Edits to a minibinder against a DinB-like domain-containing protein

The target is a DinB-like domain-containing protein, and the chain used here may be only one domain of it. DinB-like domains are typically small bundles of helices.

Target sequence: MKTELKQDIGTTFGQFSDTVSLFTQSEVNQIPFEGSWTAGQVARHIIKATSGLRQVCEANTQKLAANYDEKIPALQGIFLDFSTKYDSPDFIYPEDREYDKTELISSLQRIEKEMQDIAENYDLTLTCMDFEIPGIGNLTIYELLFFCNVHAKRHLNQLKNIYTVVKN

The site has two parts. One is a helical face, with A49, G52, Q55 and V56 on one stretch and I78, F82, F147 and H151 on others. The other is a set of loops, with S88 to Y93 on one side and D130 to P134 on another. Much of it is greasy, with charges such as K48, D130 and E132 around it.

The binder is a 70-residue minibinder.

Starting design: MKKLYVKFVPMKNNILSIDIFDEDNNFLAAIEMYLSDEEIIATLEEKGVPYYYDEDGRVRTEYSEREYEQ

The two are predicted to dock like this:
Amino acid sequence: MKTELKQDIGTTFGQFSDTVSLFTQSEVNQIPFEGSWTAGQVARHIIKATSGLRQVCEANTQKLAANYDEKIPALQGIFLDFSTKYDSPDFIYPEDREYDKTELISSLQRIEKEMQDIAENYDLTLTCMDFEIPGIGNLTIYELLFFCNVHAKRHLNQLKNIYTVVKN
Amino acid sequence: MKKLYVKFVPMKNNILSIDIFDEDNNFLAAIEMYLSDEEIIATLEEKGVPYYYDEDGRVRTEYSEREYEQ
């Protein structure tokens, strides 16, 4: 359970920060093509989506009688439903285009360590009680980490595509 | 015991973001779901979240799309 999740988090976020490191500071902020995020915006998006997970996992949690992973098939079903409906994410942001490459990498590495620490040291069978996923319900800490890691994997693929375009 | 709050943020290209905040209104995390426009509306109505359509016909809530960094 937790060993595989820790390894997956390490692979995902390790590749994320390694890929960001391949861009120059200028390239991190380069729009690769019309309608696309920059590499910096992709990285910042993931950082914002995951940076507070420890606080989420330390909030109102309860041990319920469900299996720790019972909602994984439903979560995967939502992603399967998505994959045939969209071509690419399309986020439009006001002009504040300057992200610091070193800061992005540091943040990704901190989040990797934080998520791995949660996966190793928290009771992953506890259910987060303060929010529900529409159509699914409350997630265990295991399910929350799994979902956040899969989300990061999808944006890692986006980042790799941006790299290809920016480097020609 | 701290309580978390959820805000629903419709975004472009069939994305509903579920933004998680602490009691001091600090942003903690987001969960992005890819949903049809019909599914987004159904979710907002089920949860009692007010919404409107902007000039471009996009669904908006009080917590419309925003820059993720400050």
């Amino acid at each position: 359970m937790k060993t595989e999740l820790k390894q997956d988090i390490g692979t995902t976020f390790g590749q994320f920060s390694d890929t960001v490191s391949l861009f120059t500071q200028s390239e991190v902020n380069q729009i690769p093509f019309e309608g696309s995020w920059t590499a910096g915006q992709v990285a910042r998006h993931i950082i914002k989506a995951t940076s507070g997970l420890r606080q989420v996992c330390e909030a109102n949690t309860q041990k319920l009688a469900a299996n720790y992973d019972e909602k994984i098939p439903a979560l995967q079903g939502i992603f399967l439903d998505f994959s045939t409906k969209y071509d690419s994410p399309d986020f439009i942001y006001p002009e504040d285009r300057e992200y610091d490459k070193t800061e992005l990498i540091s943040s990704l590495q901190r989040i990797e360590k934080e998520m791995q620490d949660i996966a190793e040291n928290y009771d992953l069978t506890l259910t987060c009680m303060d929010f529900e996923i529409p159509g699914i319900g409350n997630l265990t800490i295991y399910e929350l980490l799994f979902f956040c890691n899969v989300h990061a994997k999808r944006h890692l693929n986006q980042l790799k595509n941006i790299y290809t375009v920016v480097k020609n | 015991m701290k309580k978390l709050y959820v805000k629903f943020v419709p975004m472009k290209n069939n994305i509903l973001s579920i933004d998680i905040f602490d009691e001091d209104n600090n942003f903690l995390a987001a969960i992005e779901m890819y949903l049809s426009d019909e599914e987004i509306i159904a979710t907002l109505e089920e949860k009692g979240v007010p919404y409107y359509y902007d000039e471009d016909g996009r669904v908006r809530t009080e917590y419309s799309e925003r820059e993720y960094e400050q």

Its third strand runs along the target's A49 and G52 through backbone H-bonds. L28 packs on G52, Q55 and V56, I31 on F131, I133 and F147, and K47 forms a salt bridge with E132. Every structure and every verdict on binding below is computed, not measured in a laboratory. Each step edits the incumbent, the best design so far.

What happens if K3L and E32D go in together? K3, in a loop, only brushes the target's D130. E32, on strand 3, H-bonds to the target's H45 and H151. The pair is predicted to be very harmful, and the incumbent stays. The model cannot settle on a trustworthy pose, so there are no new contacts to read. D32 keeps the negative charge on a shorter side chain, which may no longer reach the histidines, but K3L could equally be at fault.

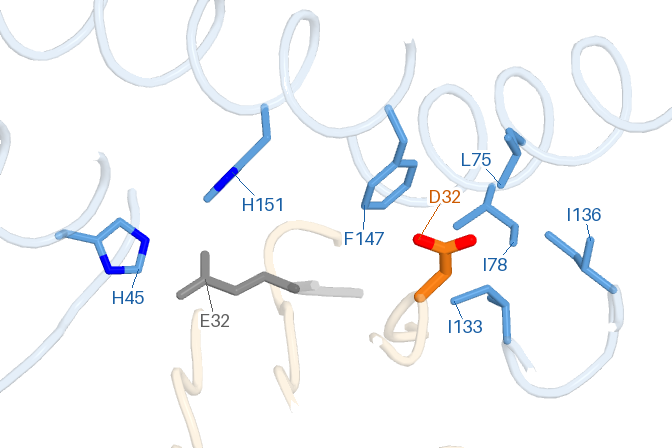
E32D, with the old side chain in gray, the new one in orange and target residues including H45, F147 and H151 in blue, the variant laid onto the earlier design's pose. These views use one predicted model apiece and draw its polar contacts as dashes; the text goes by what most predictions agree on, which may be fewer bonds.

Can the first strand take an aromatic residue, with M11F, while the tail loses a charge, with E69Q? M11 lightly touches the target's F91 and Y93, and E69 touches nothing steadily. This is predicted to be harmless, with no real change, so the incumbent stays. F11 grazes D90 and I92, and Q69 grazes P94. Elsewhere M1 gains A59 while M33 loses I133. Both edited residues touch the target only lightly, which probably explains the flat result.

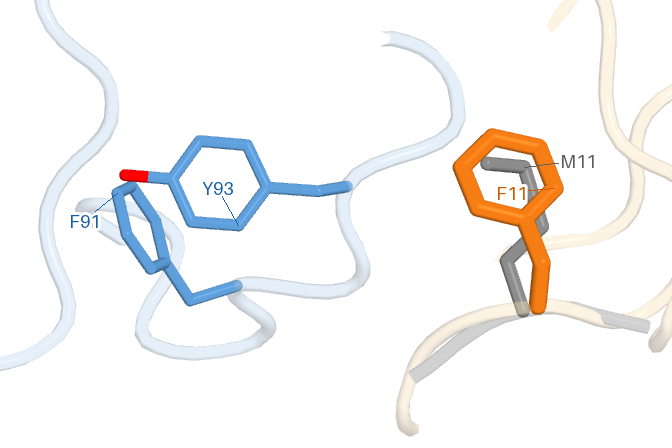
M11F beside the target's F91 and Y93.

How does strand 3 respond to M33L and Y34P? M33 packs on the target's I133 and P134, and Y34 on F82 and R154. The step is predicted to be helpful, so L33 and P34 carry forward in a new incumbent. L33 keeps both contacts and adds F147, P34 packs on I78 and F82, and the pose shifts so that I15 reaches F82 and Y86. A likely reason is that more greasy surface is now buried, though the two edits cannot be separated.

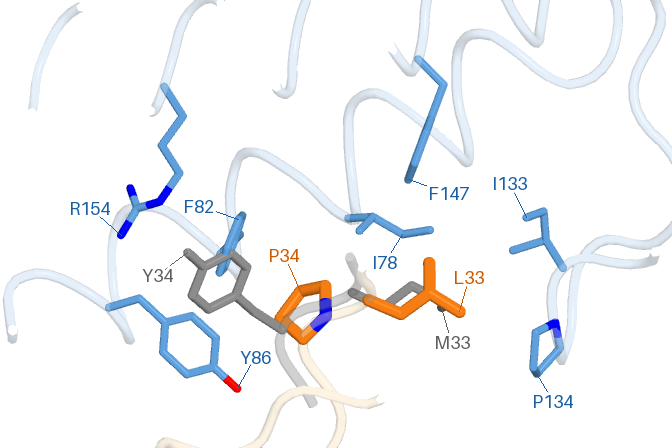
M33L and Y34P, with target residues including I78, F82, I133, P134 and F147.

Next, what do V6Y and L28A do? V6 packs on the target's F131. L28 packs on G52, Q55 and V56, and its backbone pairs with G52. Together they are predicted to be harmful, and the incumbent stays. Y6 keeps F131 and adds D130, and F8 gains P134, but A28 holds only the backbone H-bond. The small alanine probably leaves the space by Q55 and V56 unfilled, although V6Y is not cleared of blame.

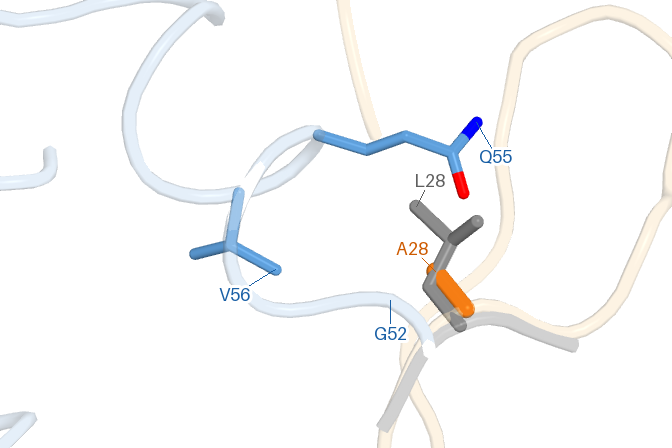
L28A beside the target's G52, Q55 and V56.

Do the two alanines next door, edited as A29G and A30L, matter? A29 brushes the target's K48, A49, L53 and V56. A30 packs on A49 and shares a backbone H-bond with it. The prediction is harmless, about level with the incumbent, which stays. G29 now brushes only K48 and A49, while L30 keeps its hold on A49 and adds H45. I15 loses Y86. Perhaps the larger L30 makes up for the smaller G29, but the step cannot show that.

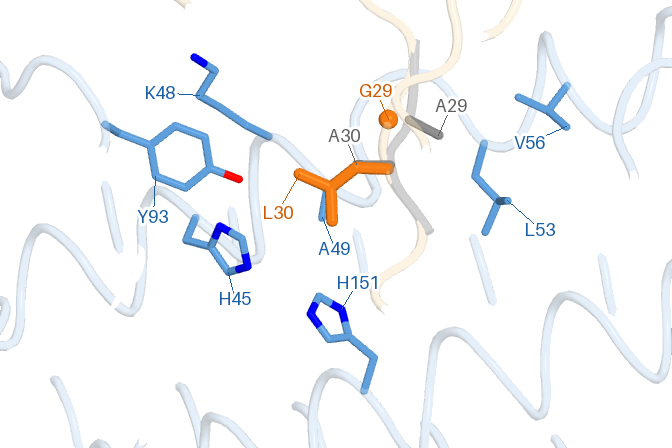
A29G and A30L, with target residues including H45, K48, A49, L53 and V56.

What if the first strand and the loop after it turn more polar, with M11Q and N13D? M11 now has no steady contact, and N13 lightly touches the target's Y86, S88 and P89. Again the step is predicted to be harmless, neither gaining nor losing noticeably, and the incumbent stays. Q11 grazes D90, D13 grazes S88, and I15 loses Y86. With so little contact at either position, a change of polarity probably has little to act on.

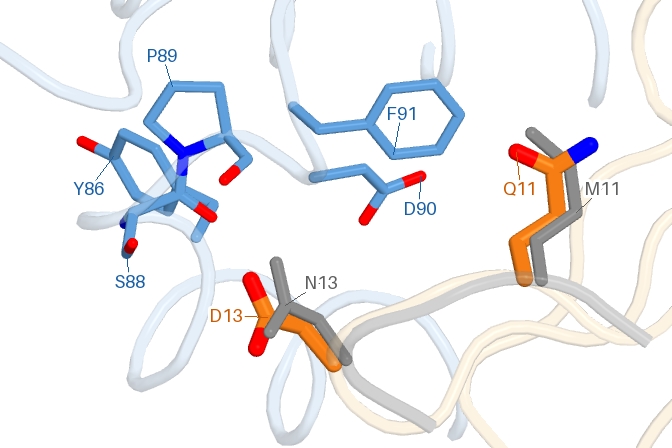
M11Q and N13D, with target residues including Y86, S88, D90 and F91.

Can K12Q, L28P and A29V work as a set? K12 brushes the target's F91, L28 packs on G52, Q55 and V56, and A29 makes light contacts with K48, A49, L53 and V56. The set is predicted to be harmful, so the incumbent stays. V29 packs on L53 and V56, F27 gains a backbone H-bond to S51, and Q12 brushes D90, F91 and I92. P28, however, keeps G52 but loses Q55 and V56, and L33 loses F147. The lost greasy contact at position 28 is a plausible cause, though not an isolated one.

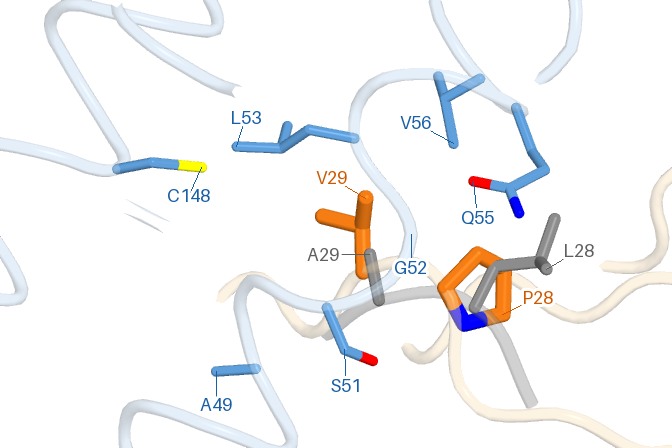
L28P and A29V, with target residues including G52, L53, Q55 and V56.

What do L33N and K47W do to the side facing the target's 130s loop? L33 packs on I133, P134 and F147, and K47 forms a salt bridge with E132. The pair is predicted to be very harmful, and the incumbent stays. No reliable pose emerges. N33 would set a polar group against a greasy patch, and W47 gives up the positive charge opposite E132, so either edit may be responsible.

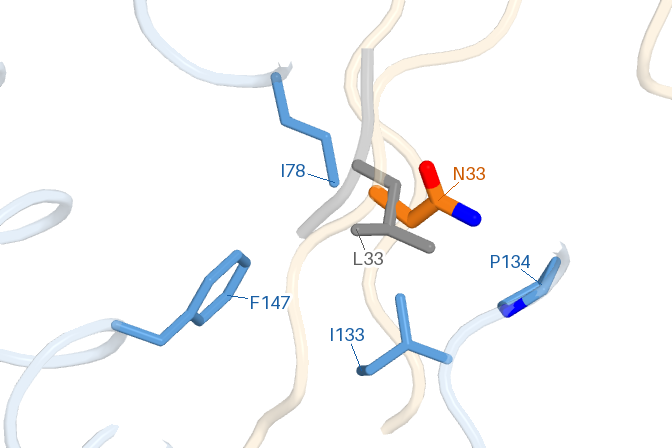
L33N beside the target's I78, I133, P134 and F147, the variant laid onto the earlier design's pose.

Is there room for large aromatics, tried as L4Y and A29W? L4 packs on the target's V56, A59 and D130, while A29 only brushes the helix at K48, A49, L53 and V56. This step, too, is predicted to be very harmful, and the incumbent stays. The model loses confidence in where the binder sits. Both new side chains are bulkier than the old ones, so crowding is a fair guess, with no way to say which matters more.

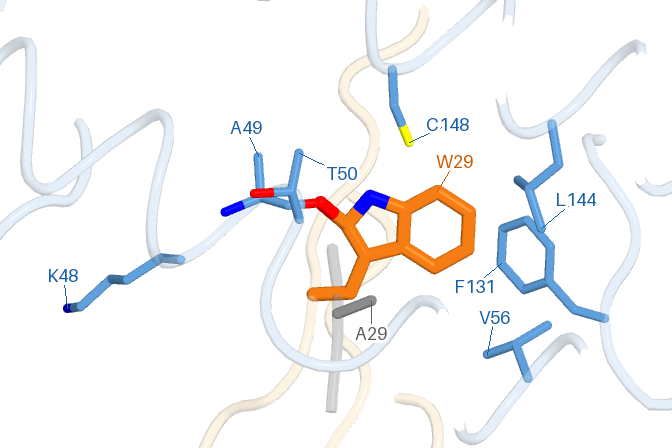
A29W, with target residues including K48, A49, T50, V56 and F131.

How do L28M, L33A and E65Q fare together? L28 packs on the target's G52, Q55 and V56, L33 on I133, P134 and F147, and E65 touches nothing steadily. The outcome is predicted to be very harmful, leaving the incumbent in place. Once more there is no dependable pose to inspect. A33 is much smaller than leucine and would probably fill its greasy patch poorly, but L28M may share the blame.

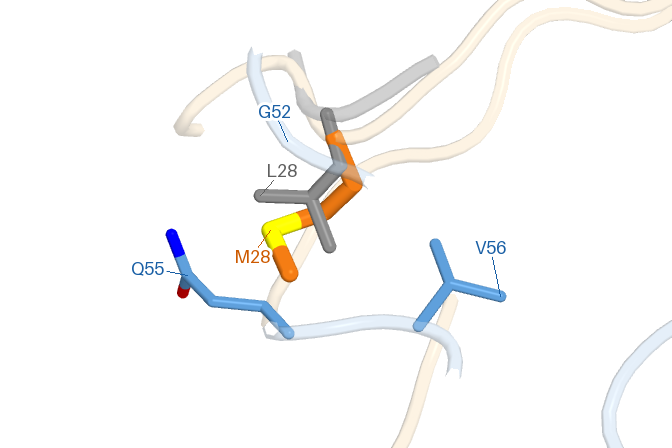
L28M beside the target's G52, Q55 and V56, the variant laid onto the earlier design's pose.

What comes of M1P and A29I? M1 packs on the target's A59 and N60, and A29 makes only light contacts along the helix. The pair is predicted to be helpful, so P1 and I29 carry forward in a new incumbent. P1 keeps both of its contacts, and I29 packs on A49, T50, G52, L53 and V56. K2 also gains a backbone-to-backbone H-bond with N60, L4 adds F131 and P34 adds D81, while I15 loses Y86. The extra greasy contact from I29 is the likeliest contributor, but M1P is not ruled out.

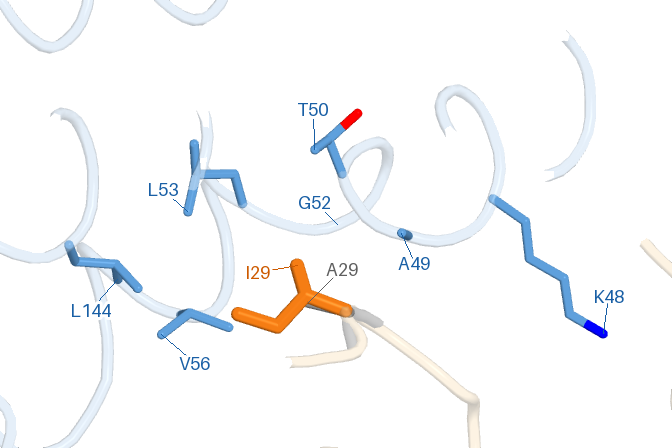
A29I, with target residues including A49, T50, G52, L53 and V56.

Now V6P, E32A and L35M: what does the binder do without its acid at position 32? V6 packs on the target's F131. E32 H-bonds to H45 and H151 and forms a salt bridge with R154. L35 has no steady contact. The set is predicted to be helpful, and P6, A32 and M35 carry forward in a new incumbent. P6 still packs on F131 and M35 now packs on P134, while A32 only brushes F147 and H151 and P34 loses D81. M35's new contact may help, but the contacts do not explain why losing the polar links costs so little.

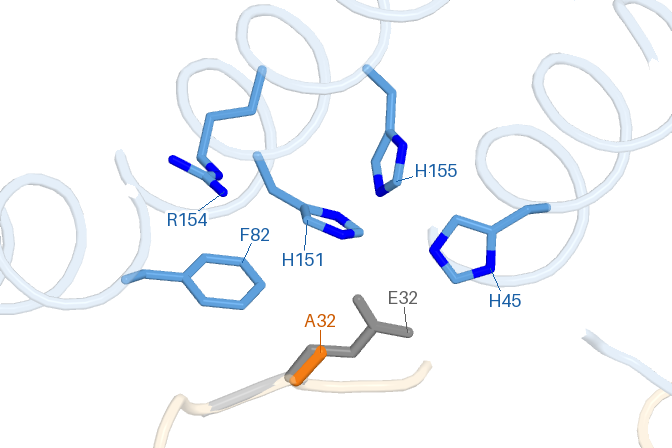
E32A, with target residues including H45, H151 and R154.

Does the tail have more to give, with E67I and E69D? E67 has no steady contact, and E69 brushes the target's K48. The change is predicted to be harmless, with no clear shift either way, and the incumbent stays. I67 packs on Y93 and M11 picks up I92, while D69 touches nothing steadily. A greasy contact out here seems to add little, perhaps because the tail lies at the edge of the interface.

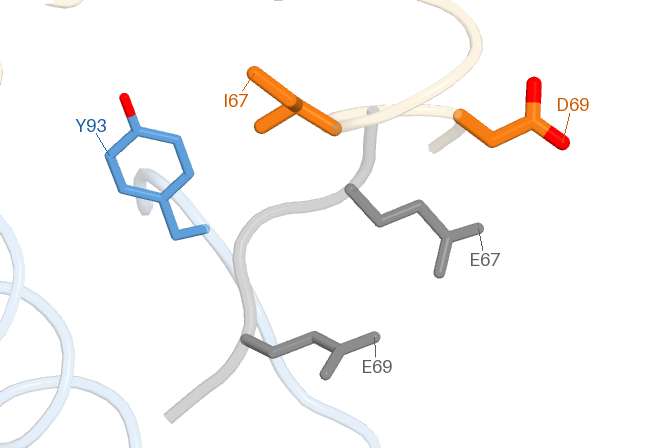
E67I and E69D near the target's Y93, the old binder laid onto the new pose.

What if three lightly touching residues change at once, as K3R, N13Y and Q70H? K3 brushes the target's D130, N13 brushes S88 and D90, and Q70 brushes R44 and E95. The trio is predicted to be very harmful, so the incumbent stays. The model offers no pose worth reading. K3R even keeps its positive charge, and such light contacts do not explain so large a loss.

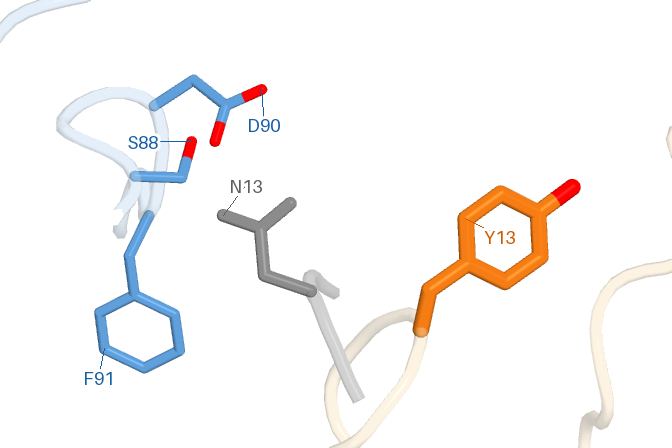
N13Y beside the target's S88, D90 and F91, the variant laid onto the earlier design's pose.

Can the greasy core be resized with I15V and L28F? I15 packs on the target's F82 and F91, and L28 on G52, Q55 and V56. The swap is predicted to be very harmful, and the incumbent stays. No convincing pose is found. Both edits stay greasy, so a mismatch in size is the more likely problem, with V15 smaller and F28 larger than before.

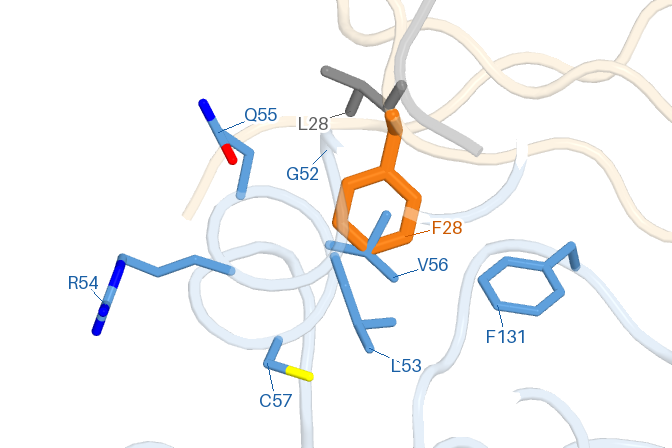
L28F, with target residues including G52, L53, Q55 and V56, the variant laid onto the earlier design's pose.

And what about P34L with Y53I? P34 packs on the target's I78 and F82, and Y53 has no steady contact. This is predicted to be very harmful, and the incumbent stays. The binder's placement becomes uncertain. Leucine is greasy too, so greasiness alone does not seem to be what position 34 needs, and the contacts say no more.

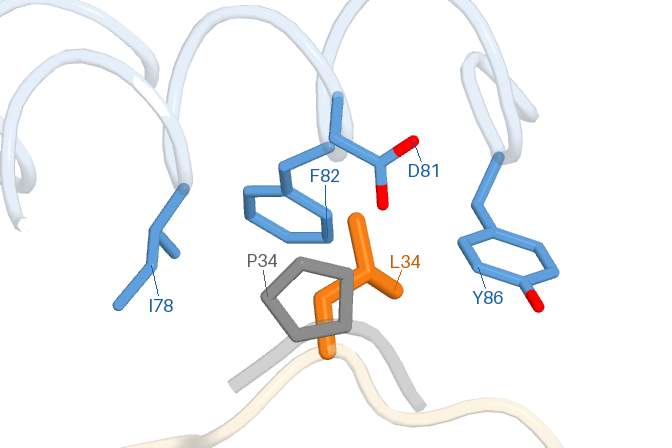
P34L, with target residues I78, D81, F82 and Y86, the variant laid onto the earlier design's pose.

The best design overall is therefore the incumbent that carries M1P, V6P, A29I, E32A, M33L, Y34P and L35M. It is predicted to be far better than the starting design.

Final design: PKKLYPKFVPMKNNILSIDIFDEDNNFLIAIALPMSDEEIIATLEEKGVPYYYDEDGRVRTEYSEREYEQ

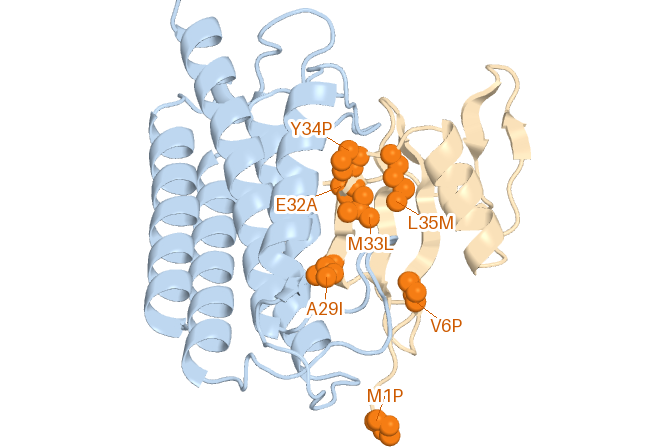
The whole final complex, with the target in pale blue, the binder in pale orange and the side chains that differ from the start as orange spheres.

What does this target want from a binder? The predictions favor a greasy strand 3 laid along the helix at the target's A49 to V56, anchored by backbone H-bonds to A49 and G52. Position 28 looks best as leucine: alanine, proline, methionine and phenylalanine all appear in losing steps, though never alone. Position 29 favors a mid-sized greasy residue such as isoleucine. Glycine is tolerated there beside A30L, while tryptophan appears in a very harmful pair. Position 33 favors leucine against I133, P134 and F147, and asparagine and alanine both sit in failed sets. Proline suits position 34, by I78 and F82.

Around that strand, I15, I31 and L4 supply further greasy contact, and K47 offers a positive charge to E132 that is probably worth keeping. Position 6 accepts proline against F131. An acid at position 32 seems dispensable, at least alongside V6P and L35M. Positions 11, 67 and 69 tolerate change but bring no clear gain. Position 13 accepts aspartate, while tyrosine there belongs to a failed trio. Position 3 calls for caution, since both of its edits fall in very harmful sets. Above all, the predictions advise against oversized, undersized or polar side chains where the greasy contacts are already well filled.